Designing a minibinder against a DUF7330 domain-containing protein

The target is a DUF7330 domain-containing protein from Moniliophthora roreri.

Target sequence: MQTITKLKDRVKSWRRGSVSQTSVTRASNKASTKTNHVRLHRETGDIKEEFCIDPSREDIRLLAEGHEDSEGDRPKNLDIKAKDGNVELSVDLFLYSSFATPPIVMDVQSEKGSVSMELDAPNTLMSAALTLNIHALKEVKLKVPNHRAGLLKVSAGEVVVKGSLEKNISIISEYEGKRKYLIGDWCEGQRLDVYNIQVQEGNVNIQFIDEHGHAGGGVLIVV

Starting binder: SMKEMAKQFKNMSDEQIMQLLMAMMMLYDMKMNLFAQMDKILDESGDSNLTKEAYEEIMKLVRQERVVDTMRDFGYAILDAND

The predicted pose of the binder on its target:
Amino acid sequence: MQTITKLKDRVKSWRRGSVSQTSVTRASNKASTKTNHVRLHRETGDIKEEFCIDPSREDIRLLAEGHEDSEGDRPKNLDIKAKDGNVELSVDLFLYSSFATPPIVMDVQSEKGSVSMELDAPNTLMSAALTLNIHALKEVKLKVPNHRAGLLKVSAGEVVVKGSLEKNISIISEYEGKRKYLIGDWCEGQRLDVYNIQVQEGNVNIQFIDEHGHAGGGVLIVV
Amino acid sequence: SMKEMAKQFKNMSDEQIMQLLMAMMMLYDMKMNLFAQMDKILDESGDSNLTKEAYEEIMKLVRQERVVDTMRDFGYAILDAND
Repeated sequence: MQTITKLKDRVKSWRRGSVSQTSVTRASNKASTKTNHVRLHRETGDIKEEFCIDPSREDIRLLAEGHEDSEGDRPKNLDIKAKDGNVELSVDLFLYSSFATPPIVMDVQSEKGSVSMELDAPNTLMSAALTLNIHALKEVKLKVPNHRAGLLKVSAGEVVVKGSLEKNISIISEYEGKRKYLIGDWCEGQRLDVYNIQVQEGNVNIQFIDEHGHAGGGVLIVV
Repeated sequence: SMKEMAKQFKNMSDEQIMQLLMAMMMLYDMKMNLFAQMDKILDESGDSNLTKEAYEEIMKLVRQERVVDTMRDFGYAILDAND
């Protein structure tokens, strides 16, 4: 009797890792100036910005010259940090050429707040290594590109999967609050997008980017 | 639904409930083993540099893990029906 109750409690405690769903928020239209590298560090106040990043634009000379087992990181395509405030970003990646693109590295951090980010990337970026690192104290809300495969690594309280991503996510590792997921459909020749998300005190909310900014306009969806 | 099918297992004896709980513990161990295997494949290939062979192996393991989750969910439904 007491042994059965103890086992029931143990088995039921494993149930808390379940995925849950919440409502969807529409994305706004973006104003854009194309750049290959953005750095914005702010000691006080929130960051709310929209960026268009074109990895094919030139600083390849800066990345490649003299590089051999370099101690420094490659220049980041996006480097956003708020110390006291929240970060709200909308980022579009553009690529007009499928030739060898340098690794795309994006870092987003809020030391004391939350991060909310929408990232869109075209299928033409399939051969590029894409890495997004997010660190927040309170919460992360992330919208990821539709029709791209990715490896999602999360250290957080709960991971809440929303919308159509629920039907295209597979848990592949769960160990002591660290979880790995495969998201989207991978095809041969594609590099997996890598999302590294760390939240110290809160949850992660993840979904595919909602095309509502274009949904009312009949935007063409790639099949 | 899974809840409707689980109602066929109402009024299980203590021995039957013990057997169910032991089976669910075995499912948990299977799941952790599948995760370890997938994690090893990812570590060996690098996070973004999957080969087709590595991806296909991972997806076979994912499909097995989904079966384990389905059995676990059914086990929970049976436990709920016997509360």

All structures and binding effects here come from computation, not measurement.

1. Q: Does D14E+M25I+Y55E affect how the binder binds the target? A: It seems to: predicted binding weakens. In the baseline, initially the starting binder, Asp14 and Met25 of helix 2 lie against target Ile4, Leu7 and Trp14, while Tyr55 of helix 3 meets target Trp186. The variant cannot be placed reliably. Trading an aromatic ring for a charge beside tryptophan may hurt, but no replacement is isolated.

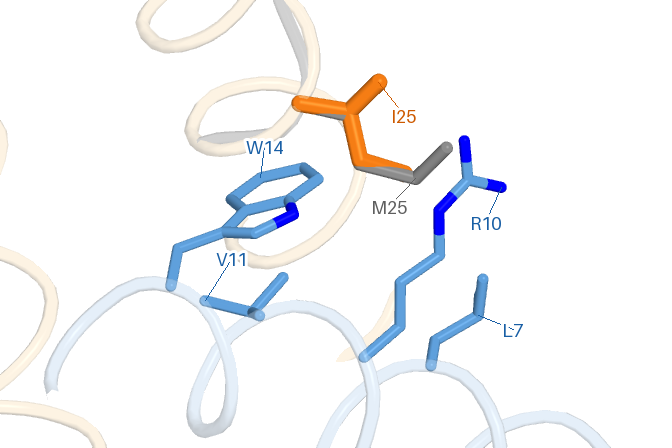
M25I laid onto the earlier pose near target Leu7, Val11 and Trp14, with the old side chain gray, the new one orange and target residues blue. In every panel, a dashed line is a polar contact in that particular model; the description keeps to bonds found in a majority of the models.

2. Q: Is L50N+V62M+E65N likely to make the binder stickier? A: No, it is predicted to be less sticky. The binder's loop residue Leu50 rests against target Trp186 and Leu192, Val62 meets target Ser170, and Glu65 grazes target Ile171. The variant's position is uncertain, though polar asparagine plausibly suits that greasy patch less than leucine.

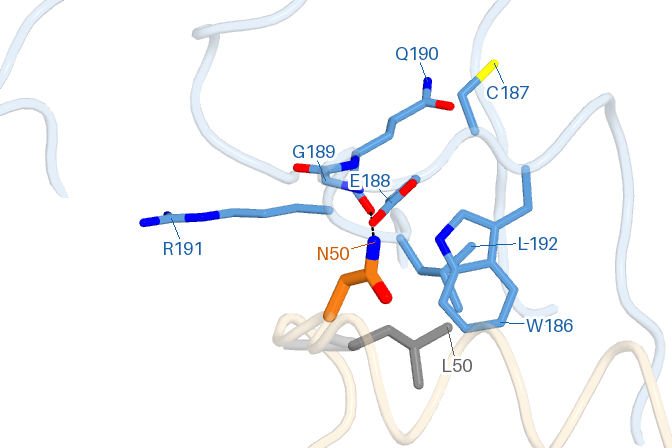
L50N beside target Trp186, Arg191 and Leu192.

3. Q: Does binding drop with L42K+N49H+R66W? A: Yes, predicted binding drops. In the baseline, Leu42 touches target Ile172, while Asn49 and Arg66 hydrogen-bond to target Arg191 and Ser170 respectively. All these contacts are put at risk together, and no dependable arrangement emerges to separate the effects.

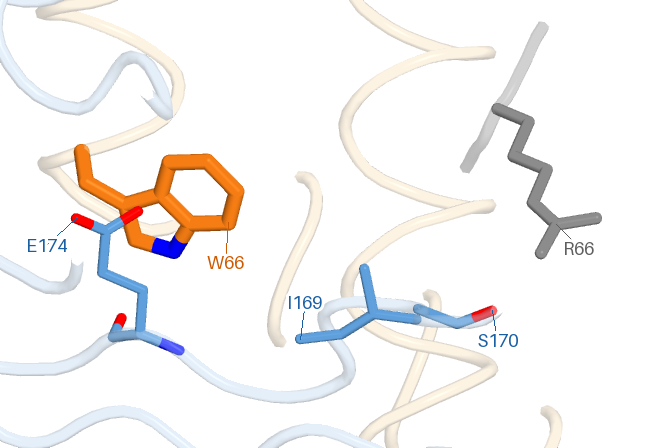
R66W laid onto the earlier pose near target Ile169, Ser170 and Glu174.

4. Q: Does M25V+Y28F+S48Y affect binding? A: It seems to: modelled binding weakens. Binder Met25 and Tyr28 both contact target Trp14, and loop residue Ser48 forms a backbone-to-backbone hydrogen bond with target Leu192. Tyrosine could still make that bond, but its bulk might disturb the loop. With the variant's placement unresolved, this is only a guess.

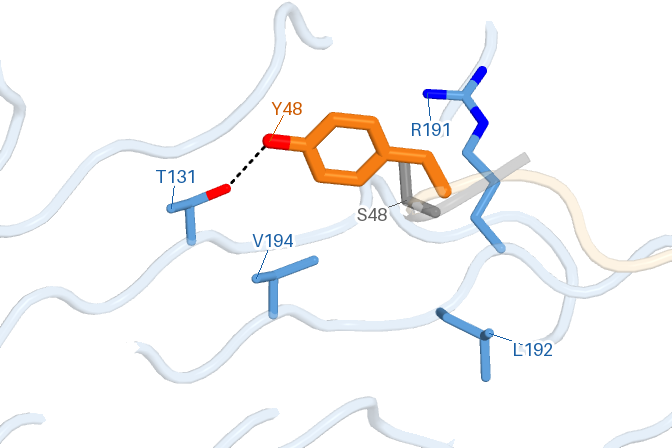
S48Y near target Arg191, Leu192 and Val194.

5. Q: Is M32R+D39M+L42T likely to make the binder stickier? A: No, the prediction is less sticky, with no trustworthy pose. On binder helix 2, Met32 brushes target Glu174, Asp39 forms a salt bridge with target Lys180, and Leu42 covers target Ile172. Methionine cannot keep the charge pair and threonine offers less nonpolar surface, so either could contribute.

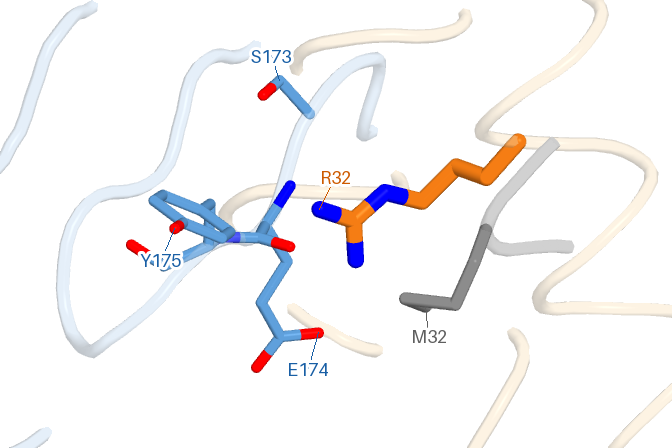
M32R laid onto the earlier pose near target Ser173, Glu174 and Tyr175.

6. Q: Does binding drop with L21F+L50S? A: Yes, computed binding drops, and the binder's placement becomes unclear. Binder Leu21 lies against target Leu7, Lys8 and Val11, where phenylalanine adds bulk. Leu50 again turns polar beside target Trp186 and Leu192. That echoes round 2, but neither round changes it alone.

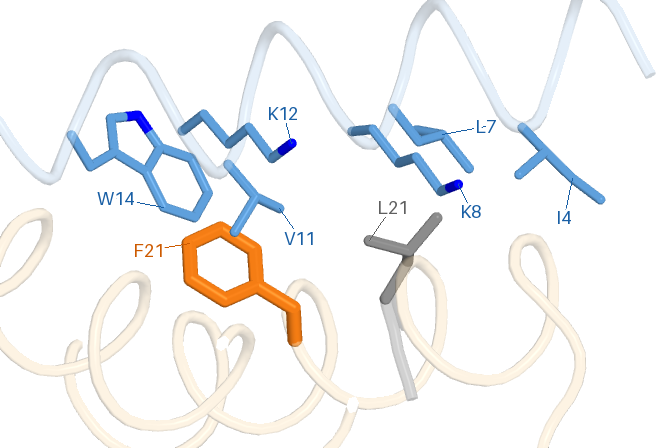
L21F laid onto the earlier pose near target Leu7, Lys8 and Val11.

7. Q: Does E65T+T70S affect binding? A: It seems to: predicted binding improves, and this becomes the baseline. Binder Glu65 only grazes target Ile171, and neither new helix 3 residue makes a steady contact. Elsewhere, binder Ser48 gains a hydrogen bond to target Arg191, Asp69 meets target Arg16, and Arg72 bonds to the backbone of target Trp14. The benefit may be an indirect shift in seating.

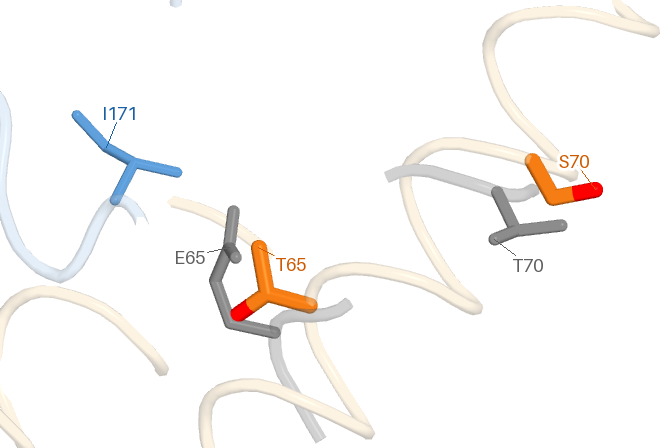
E65T and T70S, with target Ile171.

8. Q: Is D39F+Y55F+M59A likely to make the binder stickier? A: No, it is predicted to be much less sticky, and cannot be positioned with confidence. Baseline Asp39 now hydrogen-bonds to target Ser173 as well as pairing with Lys180, and phenylalanine can do neither. The other replacements trim Tyr55, beside target Trp186, and Met59, which skims target Ser170 and Leu182.

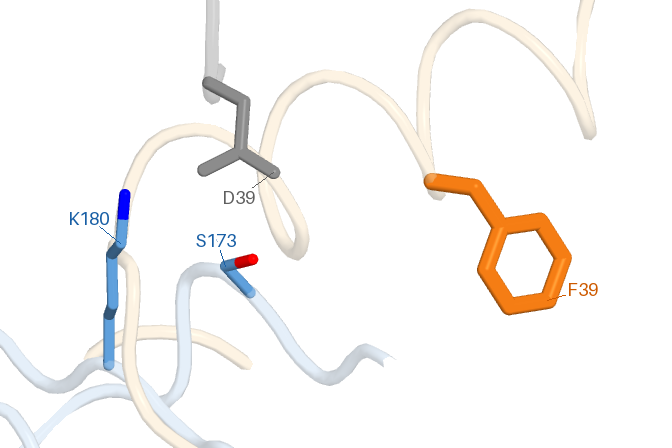
D39F laid onto the earlier pose near target Ser173 and Lys180.

9. Q: Does binding drop with F35E+S48E+Y55F? A: Yes, predicted binding drops sharply, leaving no reliable pose. Binder Phe35 spreads across the target strand from Ile171 to Glu174, Ser48 engages target Arg191 and Leu192, and Tyr55 meets target Trp186. Swapping the broad ring at 35 for an acid near target Glu174 is a plausible cause, though not an isolated one.

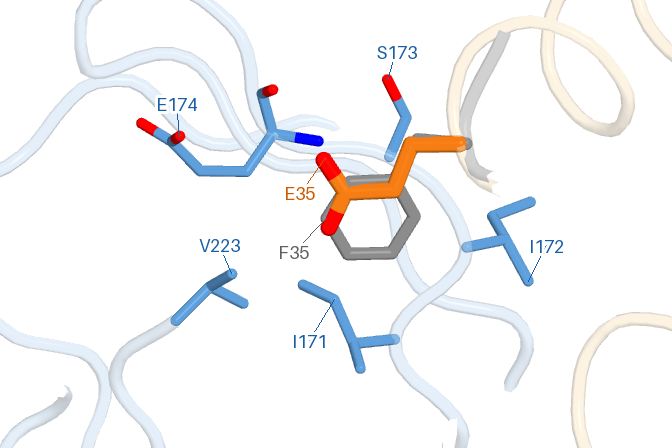
F35E laid onto the earlier pose near target Ile171, Ile172, Ser173 and Glu174.

10. Q: Does D39Y affect binding? A: It seems to: modelled binding weakens greatly, and the pose is in doubt. Binder Asp39 offers target Ser173 and Lys180 a compact, negatively charged partner, whereas tyrosine is bulky and neutral. Together with the methionine and phenylalanine variants, this single replacement suggests the site wants a small acid.

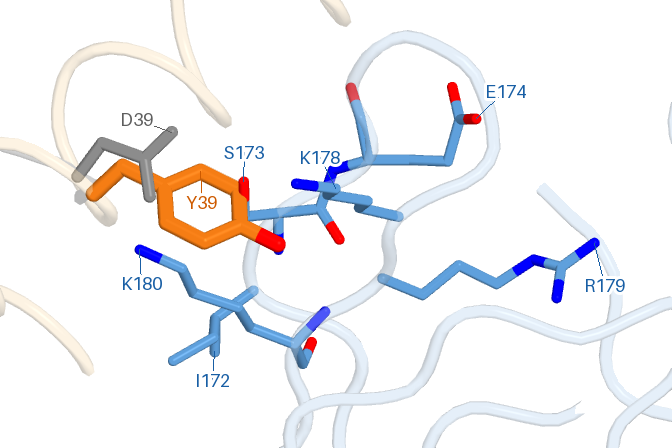
D39Y laid onto the earlier pose near target Ser173 and Lys180.

11. Q: Is L42K likely to make the binder stickier? A: No, it is expected to be far less sticky, with no settled placement. Lysine puts a charge where binder Leu42 covers target Ile172, near target Lys153 and Lys180. Losing the nonpolar contact probably matters, which also fits the lysine and threonine variants of rounds 3 and 5.

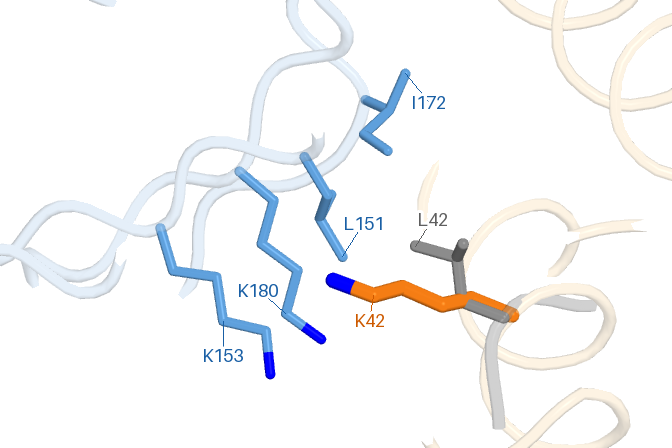
L42K laid onto the earlier pose near target Leu151, Lys153, Ile172 and Lys180.

12. Q: Does binding drop with K31L+Y76W? A: Yes, computed binding drops steeply. Binder Lys31 sits near the like-charged target Arg16, while Tyr76 touches target Val11 and Arg15 and hydrogen-bonds to their backbone. Leucine should relieve repulsion, and tryptophan may be too large, but the variant has no credible pose to check this against.

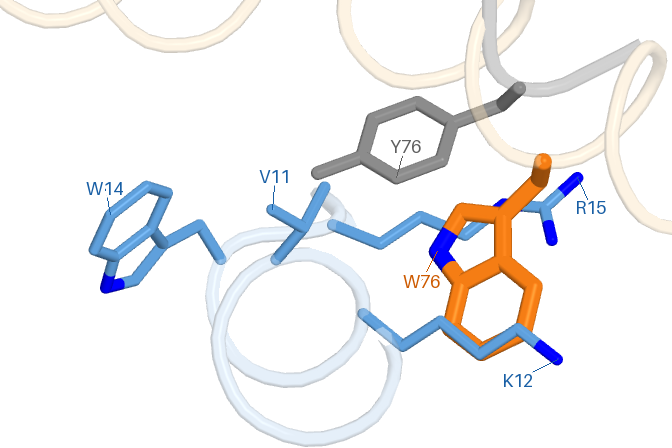
Y76W laid onto the earlier pose near target Val11 and Arg15.

13. Q: Does Y76V affect binding? A: It doesn't appear to: the prediction is about level, and the baseline stays. Valine gives up Tyr76's contacts with target Val11 and Arg15. Binder Leu21 and Met25 also lose target Val11 and Trp14, and Lys31 leaves target Arg16. These contacts look dispensable, so losing tyrosine's bonds is unlikely to explain round 12 by itself.

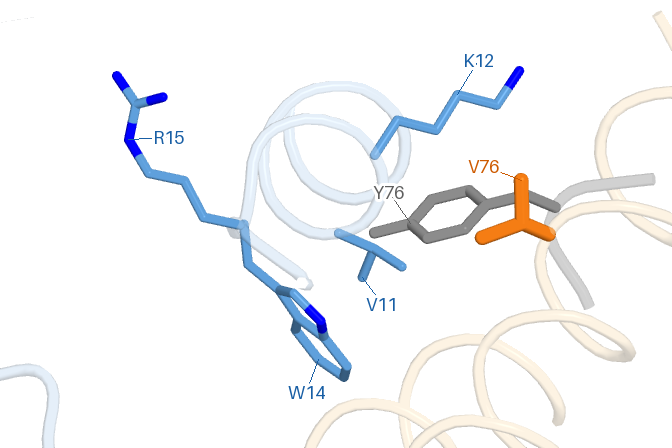
Y76V near target Val11 and Arg15.

14. Q: Is F35Y+D47E+M59L likely to make the binder stickier? A: No, it is predicted to be less sticky. Binder Tyr35 keeps target Ile172 through Glu174 but loses Ile171 and Val223. Glu47 preserves the contact with target Leu151 and the salt bridge to Lys153, while Leu59 grazes only target Leu182. Binder Ser48 loses its bond to target Arg191. These conservative replacements seem collectively to loosen the fit.

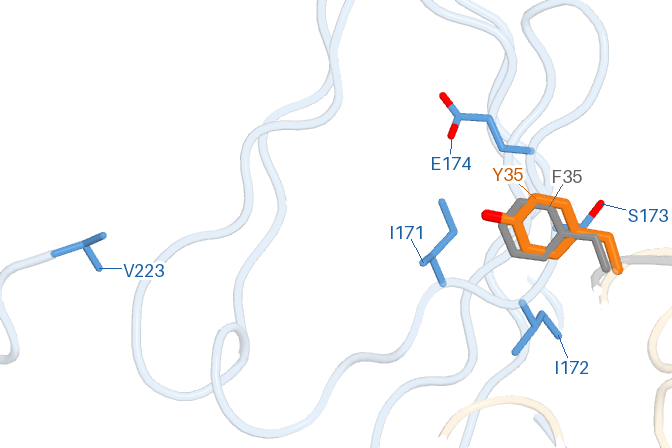
F35Y near target Ile171, Ile172, Ser173, Glu174 and Val223.

15. Q: Does binding drop with M38K? A: No, predicted binding climbs substantially, and this becomes the baseline. Like methionine, the lysine on binder helix 2 lies against target Ile172, but it also hydrogen-bonds to the backbone of Ile171 and Ile172. Its amino group probably satisfies exposed carbonyls along that strand. Binder Phe35 gains target Tyr175 and Leu42 gains target Leu151, while Asp14 and Met18 let go of target Ile4, and Met18 of Leu7.

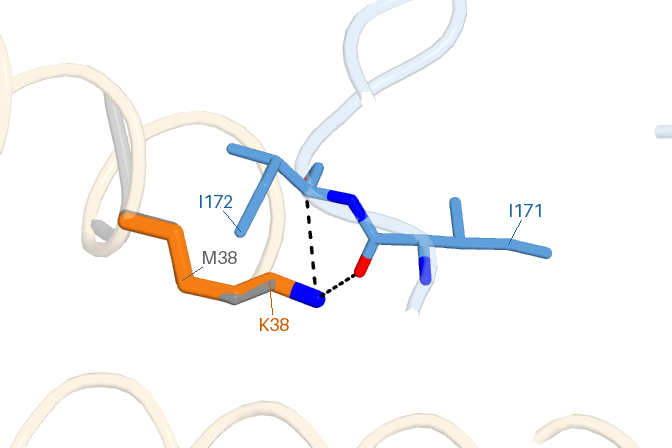
M38K beside target Ile171 and Ile172.

16. Q: Does Y28H affect binding? A: It doesn't appear to: modelled binding is about the same, so the baseline stays. Binder Tyr28 no longer has a steady target contact, and histidine makes none either. Binder Asp39 picks up a hydrogen bond to target Tyr175 without evident benefit.

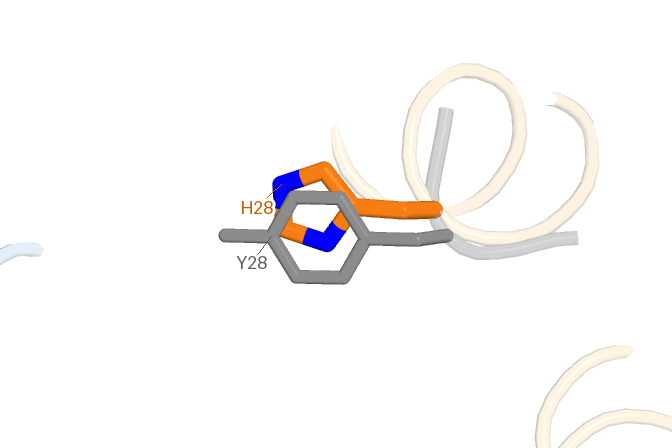
Y28H, with no target residue close enough to draw.

17. Q: Is R72M+A77D+A81V likely to make the binder stickier? A: Yes, it is predicted to be stickier, and is carried forward. None of these binder helix 3 positions touches the target steadily before or after, so the contacts do not explain the gain.

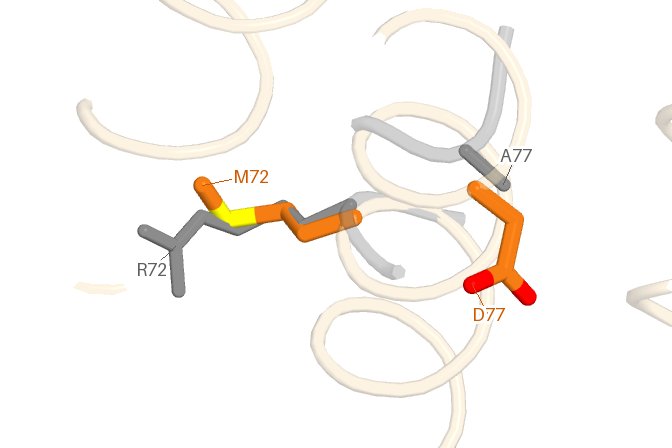
R72M and A77D, with no target residue close enough to draw.

The best design overall carries M38K+E65T+T70S+R72M+A77D+A81V. Its modelled interface is confident, and its predicted binding is far better than the starting binder's.

Final binder: SMKEMAKQFKNMSDEQIMQLLMAMMMLYDMKMNLFAQKDKILDESGDSNLTKEAYEEIMKLVRQTRVVDSMMDFGYDILDVND

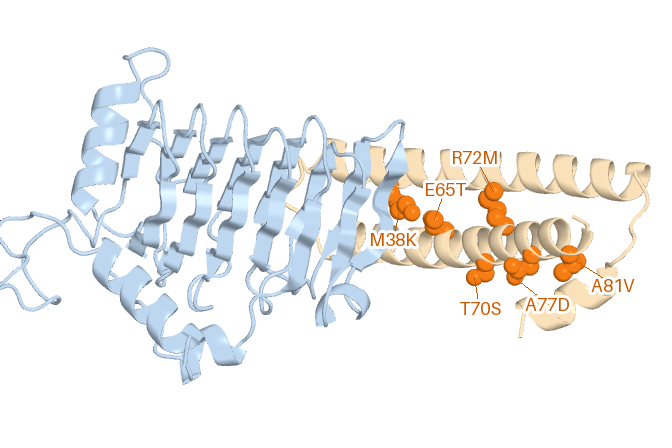
The final complex, with the target pale blue, the binder pale orange and side chains that differ from the start as orange spheres.

The predictions favor a binder whose helix 2 lies along the target strand from Ser170 to Tyr175. Single replacements give the clearest guidance: lysine at binder position 38 to bond with the strand's backbone, aspartate at 39 for target Ser173 and Lys180, and nonpolar leucine at 42 for target Leu151 and Ile172.

With less direct evidence, they favor phenylalanine at binder position 35 across that strand, and Leu50 and Tyr55 against the target's nonpolar patch of Leu182, Trp186 and Leu192. The final model also uses binder Asp47 to pair with target Lys153, Ser48 to bond with the backbone of target Leu192, and Val62 and Arg66 to meet target Ser170.

The predictions argue against bulky neutral residues at binder position 39, lysine at 42 and, more tentatively, polar residues at 35 or 50. Contacts with the target's N-terminal segment are absent from the final interface and appear unnecessary.